# Fitting a helical minibinder to a plant proteinase inhibitor

At the center of this site sat an isoleucine on a strand, offering a partner both a greasy side chain and a backbone open to hydrogen bonding. It belonged to our target, a proteinase inhibitor from a flowering plant. The binder was a helical protein of 90 residues.

The target sequence: MALINCAGKASWPELLGVQGEVAEATVERENTGVGAVIVLEGSIVDAQFRCDRVRIWVDESGIVTRVPQIG

The starting binder: SLEEERMRVLQRYLSERRVAEARRLYRMIQEEYELPPSMLRLLRIILRSNIRYILRVEGSEDARRQARALKLMLKRVARKAREAAEAAAQ

Predicted complex (target, then binder):
Amino acid sequence: MALINCAGKASWPELLGVQGEVAEATVERENTGVGAVIVLEGSIVDAQFRCDRVRIWVDESGIVTRVPQIG
Amino acid sequence: SLEEERMRVLQRYLSERRVAEARRLYRMIQEEYELPPSMLRLLRIILRSNIRYILRVEGSEDARRQARALKLMLKRVARKAREAAEAAAQ
């Protein structure tokens, strides 16, 4: 069985509803091995899984709409 | 509506990274039609985040070229945001 263990904190349920830029900074502070990227809700994104990426989905007001997580 | 159309252009550009959508976005910014302040703020946030991400994680020469193009767009959006603020202040 192949185990893909991404290093460090992998999910930020507490950031739901937070401003996107604040969530971006928090994620990168709490896991220095990832880069956060803000994505507008409704955008089409690739299906590739990456251990070094956390997408931060935001609405038109810039508020986080999904739990940020590694992927 | 005009706001809905502008949001669709932004979503397509961010989703597809296509030359045609990049040209539409540049034209919207350059040709002096008004973007709402909230949309300008959102666009600045997203562009800045994408630039930071590309340079931090992807590292290739193609990624650096993409980041340079996004930086040009960010400068234009920031200029439009400043102009809008100055007009409101009279």

Every structure here, and every conclusion about binding, came from computation rather than measurement.

That isoleucine was the target's Ile38, and the binder's third helix lay across it. The same helix reached the target's helical glutamates, Glu21, Glu24 and Glu28, while the first helix covered the target's loop beyond Leu40. In each round, a script made substitutions in the best binder so far, which we call the reference.

## 1. Positions 41, 45, 48 and 50

The thing to know about asparagine in place of Arg41 and Arg48, phenylalanine in place of Ile45 and aspartate in place of Asn50 is that together they greatly weakened the predicted interaction. No reliable pose emerged. Arg48 had formed salt bridges with target Glu21 and Glu24, and trading its positive charge away while adding a negative one plausibly suited this acidic surface poorly.

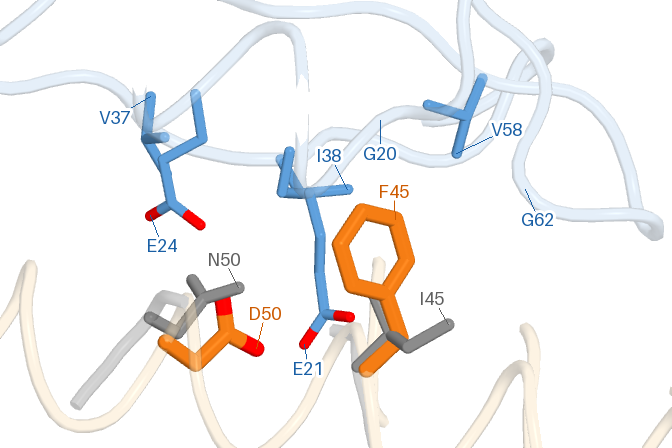
Phenylalanine in place of Ile45 and aspartate in place of Asn50 near target Glu21, Glu24 and Ile38, with old side chains gray, new ones orange and target residues blue. The close-ups each come from a single predicted structure, whose polar contacts are dashed; some don't hold up in repeat predictions, and the text doesn't count them.

## 2. Position 53

With glutamine in place of Tyr53, the binder was predicted to associate less readily than the reference. The tyrosine had lain against target Gly35, Val37 and Arg53, whereas glutamine reached only Val37. Glycine has no side chain, so it leaves room that a flat ring probably filled better than a slender amide.

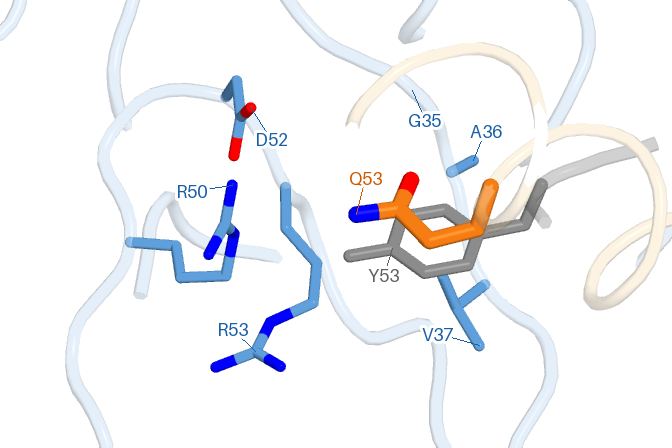
Glutamine in place of Tyr53, beside target Gly35, Val37 and Arg53.

## 3. Position 45

The predicted effect of valine in place of Ile45 was about neutral, and the reference stood. Both branched side chains rested against target Glu21, so isoleucine's extra carbon seemed dispensable.

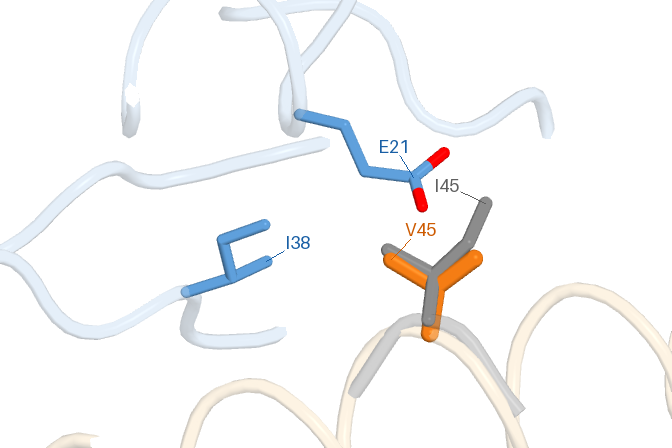
Valine in place of Ile45, with target Glu21 and Ile38.

## 4. Position 53

When asparagine was introduced in place of Tyr53, predicted binding was weakened. Like glutamine, it kept only target Val37. The pose also shifted, and binder Met7 left target Leu40 and Glu60, suggesting that the ring helped seat the whole binder.

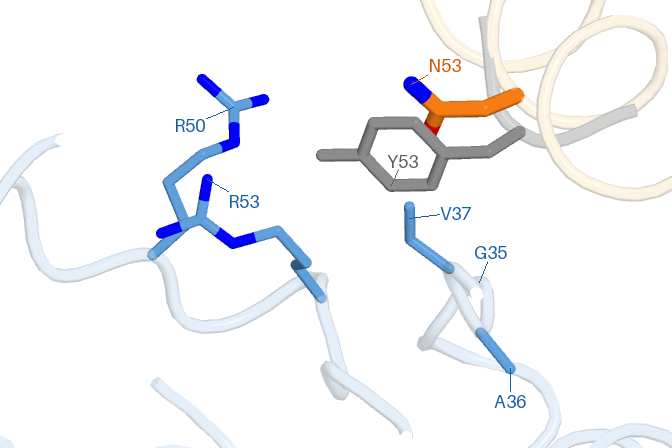
Asparagine in place of Tyr53, near target Gly35, Val37 and Arg53.

## 5. Position 39

The thing to know about phenylalanine in place of Met39 is that it strengthened the predicted interaction, and this variant became the reference. Neither side chain, on the third helix, touched the target consistently. Binder Ile45 gained packing against target Ile38 and binder Ser15 lost it against target Ser43, but the contacts did not clearly explain the improvement.

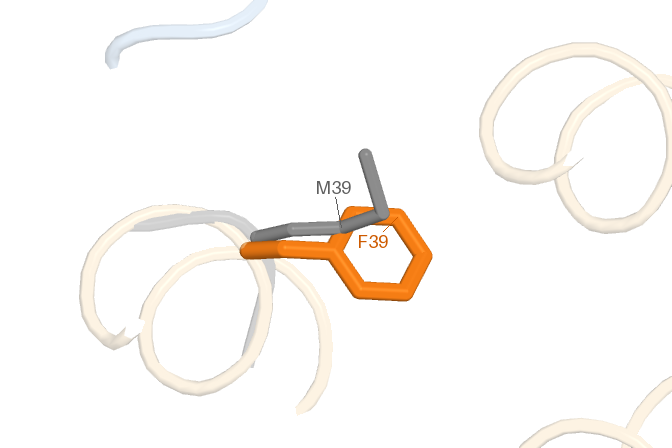
Phenylalanine in place of Met39, with no target residue near enough to draw.

## 6. Positions 14, 42, 53 and 56

A variant with phenylalanine in place of Leu14, methionine in place of Leu42, alanine in place of Tyr53 and glutamine in place of Arg56 was predicted to associate far less readily. It could not be placed with confidence. Besides losing the ring, it lost an arginine that had paired with target Glu28 and hydrogen bonded to the backbone of target Thr32 and Val34.

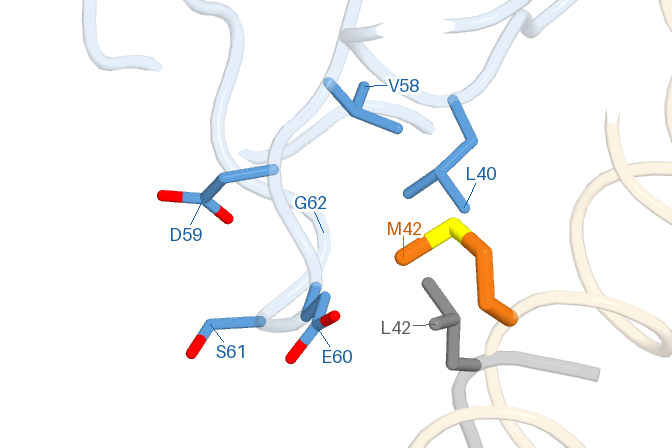
Methionine in place of Leu42, near target Leu40, Val58 and Glu60.

## 7. Position 42

The predicted effect of alanine in place of Leu42 was detrimental. Alanine still touched target Glu60, but binder Leu10 lost target Leu40, and binder Arg56 lost its hydrogen bond to target Thr32. A lone methyl group probably supported this edge of the interface less well than leucine had.

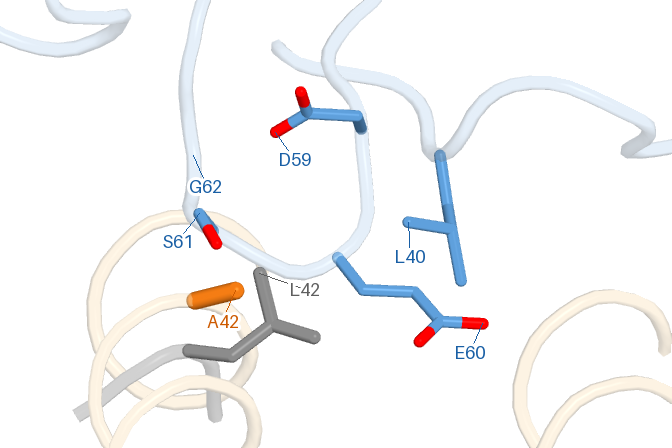
Alanine in place of Leu42, beside target Leu40 and Glu60.

## 8. Positions 15, 52, 53 and 56

When arginine came in place of Ser15, lysine in place of Arg52 and Arg56, and leucine in place of Tyr53, predicted binding was greatly weakened. No dependable complex appeared. The arginines had bridged to target Glu24 and Glu28; lysine keeps their charge without their broad hydrogen-bonding group. However, the ring was gone too, as was the serine that bonded to target Ile44's backbone, so the cause stayed open.

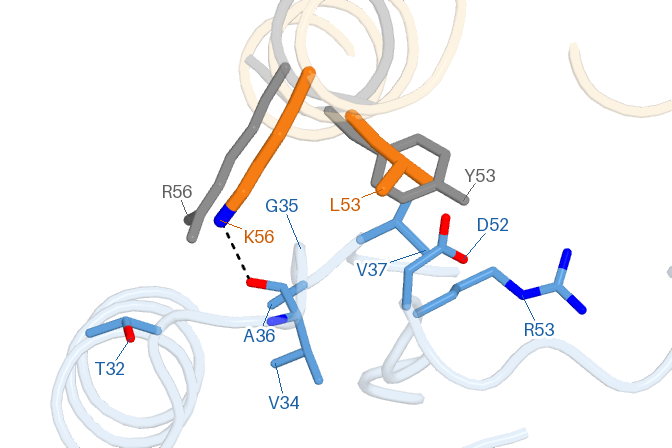
Leucine in place of Tyr53 and lysine in place of Arg56, near target Thr32, Val34, Gly35 and Val37.

## 9. Position 53

The thing to know about alanine in place of Tyr53 is that it greatly weakened the predicted interaction. Alanine only grazed target Val37, abandoned target Gly35 and Arg53, and the pose moved. The amides had at least kept their packing on Val37, so covering this patch appeared to matter. This substitution alone could have accounted for round 6.

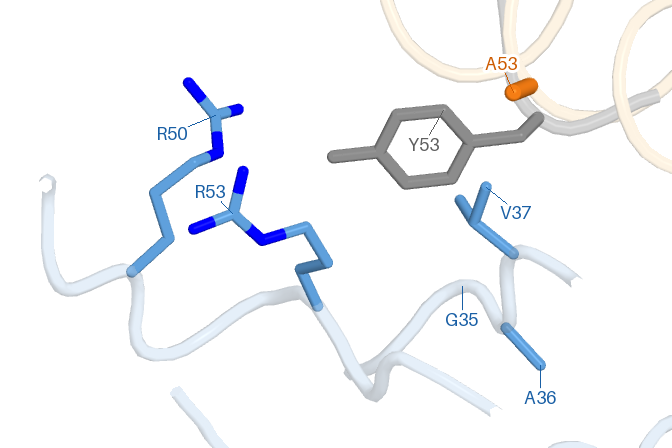
Alanine in place of Tyr53, facing target Gly35, Val37 and Arg53.

## 10. Positions 14, 45, 49 and 56

With glutamine in place of Leu14, valine in place of Ile45, phenylalanine in place of Ser49 and glutamate in place of Arg56, the binder was predicted to associate far less readily. Its placement was uncertain. Ser49 had hydrogen bonded to target Glu24 and the backbone of target Ile38, which phenylalanine's side chain cannot do. The new glutamate would also have faced a like charge in target Glu28.

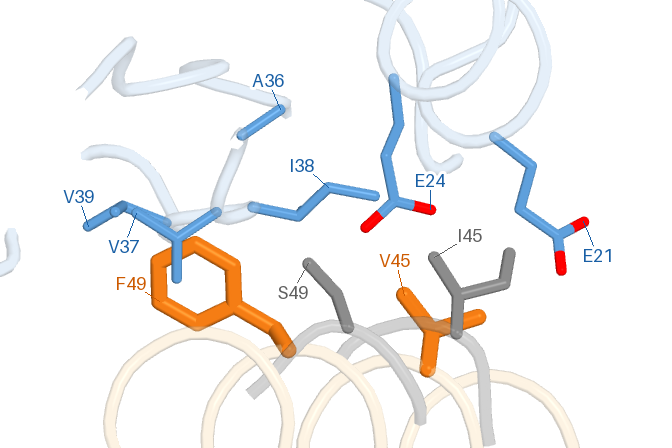
Phenylalanine in place of Ser49 and valine in place of Ile45, laid onto the earlier pose beside target Glu21, Glu24 and Ile38.

## 11. Positions 17, 49, 52 and 56

The predicted effect of leucine in place of Arg17, tryptophan in place of Ser49 and Arg56, and glutamine in place of Arg52 was severely detrimental. No convincing pose remained. Arg17, in a loop, had made no lasting contact. Likelier causes were crowding at the serine's position and the loss of salt bridges to target Glu24 and Glu28.

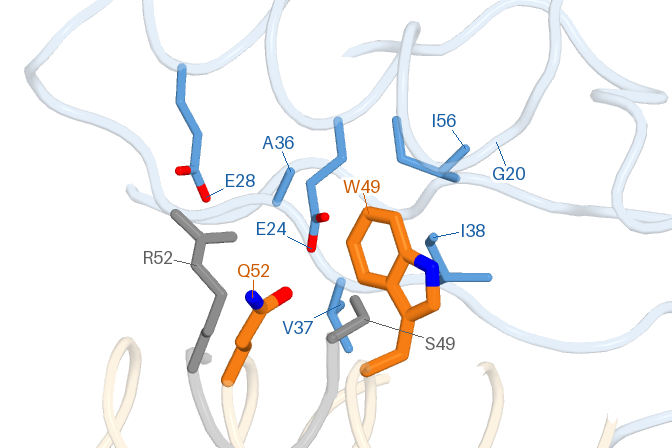
Tryptophan in place of Ser49 and glutamine in place of Arg52, overlaid on the earlier pose near target Glu24, Glu28 and Ile38.

## 12. Position 7

When glutamine was introduced in place of Met7, predicted binding was weakened. Methionine had reached from the first helix to target Leu40 and Glu60, while glutamine held no consistent contact. Binder Leu10 and Gln11 also came off target Leu40, suggesting that a polar group settled poorly against this greasy spot.

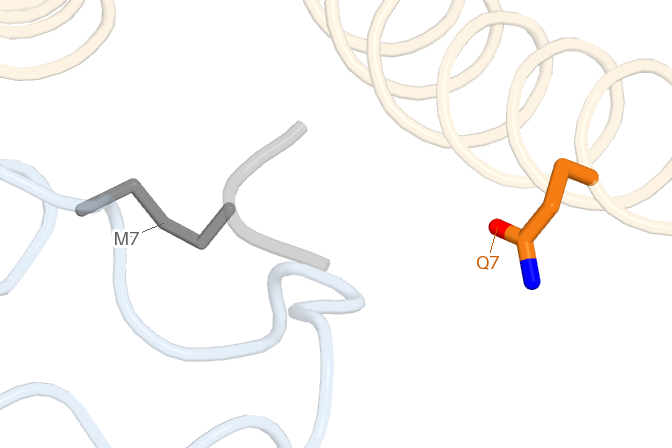
Glutamine in place of Met7, with the old binder laid onto the new pose and no target residue close enough to draw.

## 13. Position 42

The thing to know about glutamate in place of Leu42 is that it weakened the predicted interaction. It still lay against target Glu60, but now brought like charges together, as did binder Glu4. Repulsion was a plausible cause, and with the alanine result it suggested that this position preferred uncharged bulk.

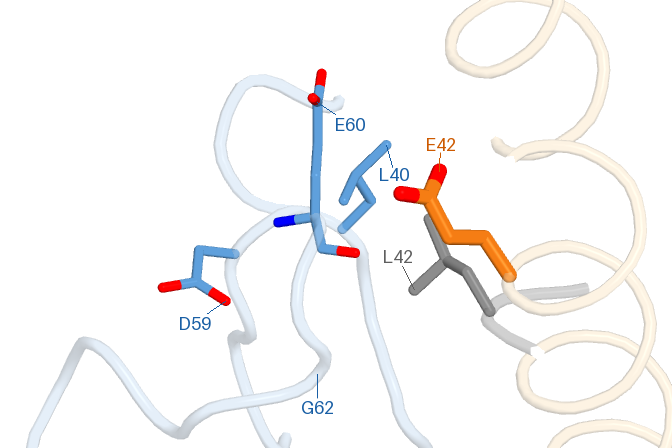
Glutamate in place of Leu42, next to target Leu40 and Glu60.

## 14. Position 46

With tryptophan in place of Ile46, the binder was predicted to associate less readily. Isoleucine had only brushed target Ile38 and Leu40, and tryptophan added a hydrogen bond to the former's backbone. Yet the first helix lost packing on target Leu40, Gly42 and Ile44, so the large ring may have cost more nearby than it gained locally.

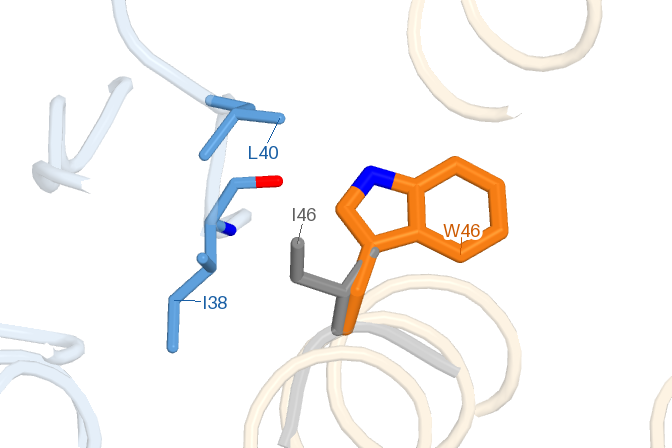
Tryptophan in place of Ile46, with target Ile38 and Leu40.

## 15. Positions 11, 42, 49 and 53

The predicted effect of arginine in place of Gln11, alanine in place of Leu42, and isoleucine in place of Ser49 and Tyr53 was strongly detrimental. No trustworthy arrangement was found. The alanine had already hurt by itself, and the isoleucines removed both the hydroxyl serving target Glu24 and Ile38 and the ring over target Gly35.

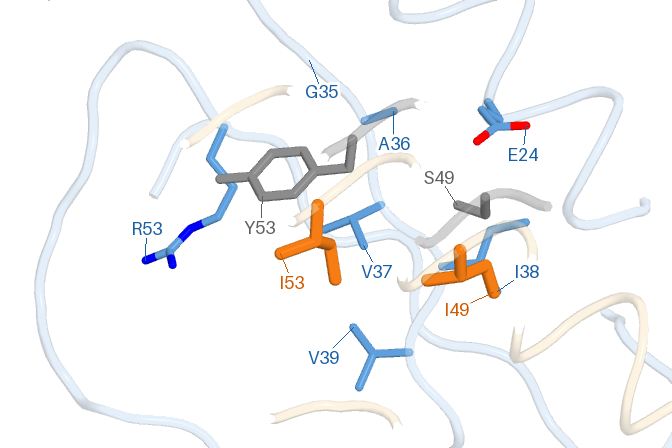
Isoleucine in place of Tyr53 and Ser49, laid onto the earlier pose near target Glu24, Gly35, Val37 and Ile38.

## 16. Positions 11, 49, 52 and 57

When leucine came in place of Gln11, arginine in place of Ser49, asparagine in place of Arg52 and glutamate in place of Val57, predicted binding was sharply weakened. The pose was unresolved. Arginine might have suited the acidic neighborhood, but was perhaps too large where serine had nestled against target Ile38. Asparagine also could not replace the salt bridges to target Glu24 and Glu28.

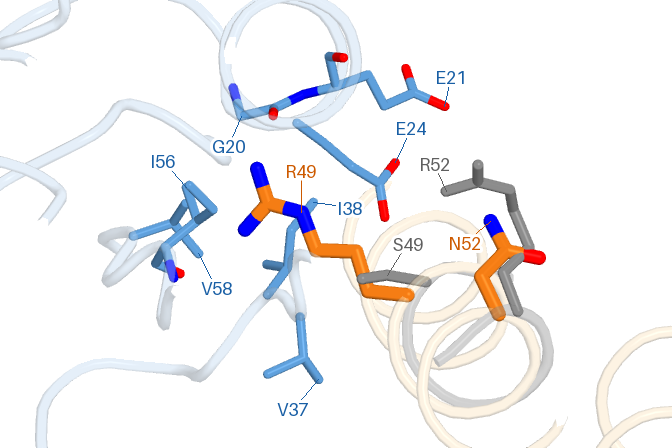
Arginine in place of Ser49 and asparagine in place of Arg52, overlaid on the earlier pose beside target Glu21, Glu24 and Ile38.

## 17. Positions 14, 45, 53 and 56

The thing to know about methionine in place of Leu14 and Arg56, phenylalanine in place of Ile45 and glutamine in place of Tyr53 is that together they greatly weakened the predicted interaction. No pose could be trusted. The glutamine had been unfavorable alone, and methionine at 56 offered length without a charge for target Glu28.

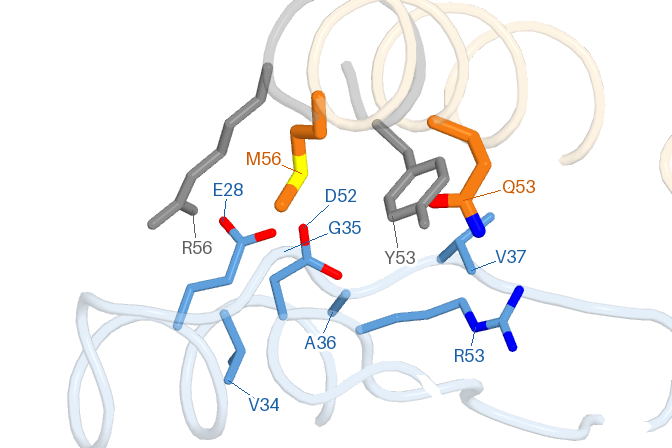
Glutamine in place of Tyr53 and methionine in place of Arg56, laid onto the earlier pose near target Glu28, Val34, Gly35 and Val37.

## 18. Positions 11, 17, 46 and 56

A variant with tyrosine in place of Gln11, lysine in place of Arg17, arginine in place of Ile46 and leucine in place of Arg56 was predicted to associate far less readily. It had no well-defined pose, although binder Ser49 and Tyr53 remained. Leucine could not supply arginine's bonds to target Glu28, Thr32 and Val34, and the longer side chains at 11 and 46 may have crowded target Leu40.

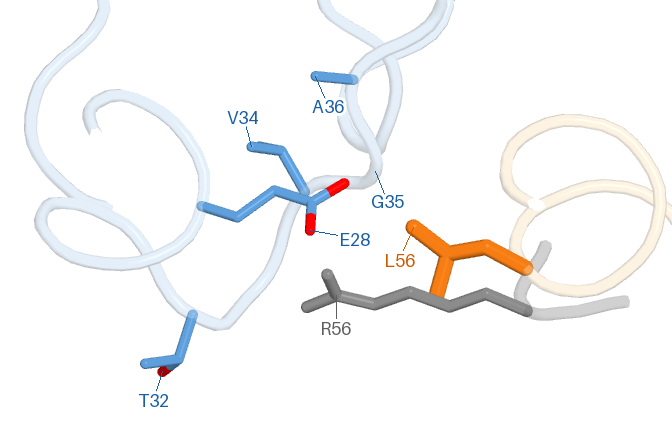
Leucine in place of Arg56, overlaid on the earlier pose with target Glu28, Thr32 and Val34.

## 19. Positions 5, 11, 38 and 50

The predicted effect of arginine in place of Glu5, serine in place of Gln11, histidine in place of Ser38 and glutamine in place of Asn50 was favorable, giving a new reference. Gln11 had lain on target Leu40 and Gly42 and bonded to the backbone of target Glu41. Serine instead hydrogen bonded to target Ser43 and the backbone of target Leu40, perhaps fitting the loop more closely.

Positions 5 and 38 made no consistent contact before or after. Glutamine at 50 gave up asparagine's bond to target Ile38's backbone, and binder Met7 lost its packing. No single substitution could be credited.

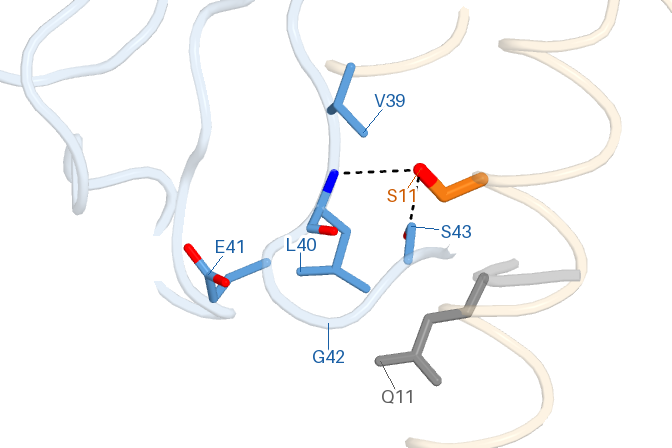
Serine in place of Gln11, beside target Leu40, Glu41, Gly42 and Ser43.

## What the target wanted

The best design carried the substitutions of rounds 5 and 19. Its predicted binding was far better than the start's, and its interface was modelled with confidence.

The final binder: SLEERRMRVLSRYLSERRVAEARRLYRMIQEEYELPPHFLRLLRIILRSQIRYILRVEGSEDARRQARALKLMLKRVARKAREAAEAAAQ

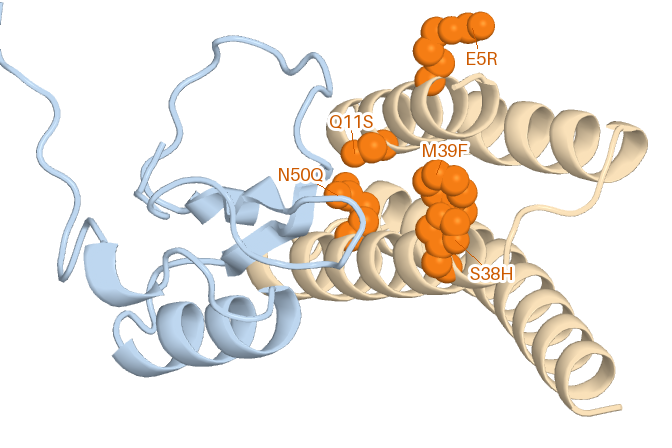
The final complex, target pale blue and binder pale orange, with side chains that differ from the start as orange spheres.

The predictions most clearly favored tyrosine at binder position 53, covering target Gly35, Val37 and Arg53 and finally also hydrogen bonding to target Arg50. They favored arginines at 48, 52 and 56 facing the target's helical glutamates, and a small hydroxyl at 49 beside target Ile38, although those positions were only ever changed in combinations.

Around that core, they favored hydrophobic side chains on the binder: isoleucine or valine at 45, isoleucine at 46, leucine at 42, and phenylalanine at 39, which ended up against target Glu60. Methionine beat glutamine at 7, though its contacts did not persist, and serine at 11 suited the target's loop as part of a combination.

The predictions argued against shrinking binder Tyr53 or Leu42, putting an acid at 42 opposite target Glu60, or putting tryptophan at 46. More tentatively, they argued against enlarging binder Ser49 or giving up the arginines that met the target's acidic helix.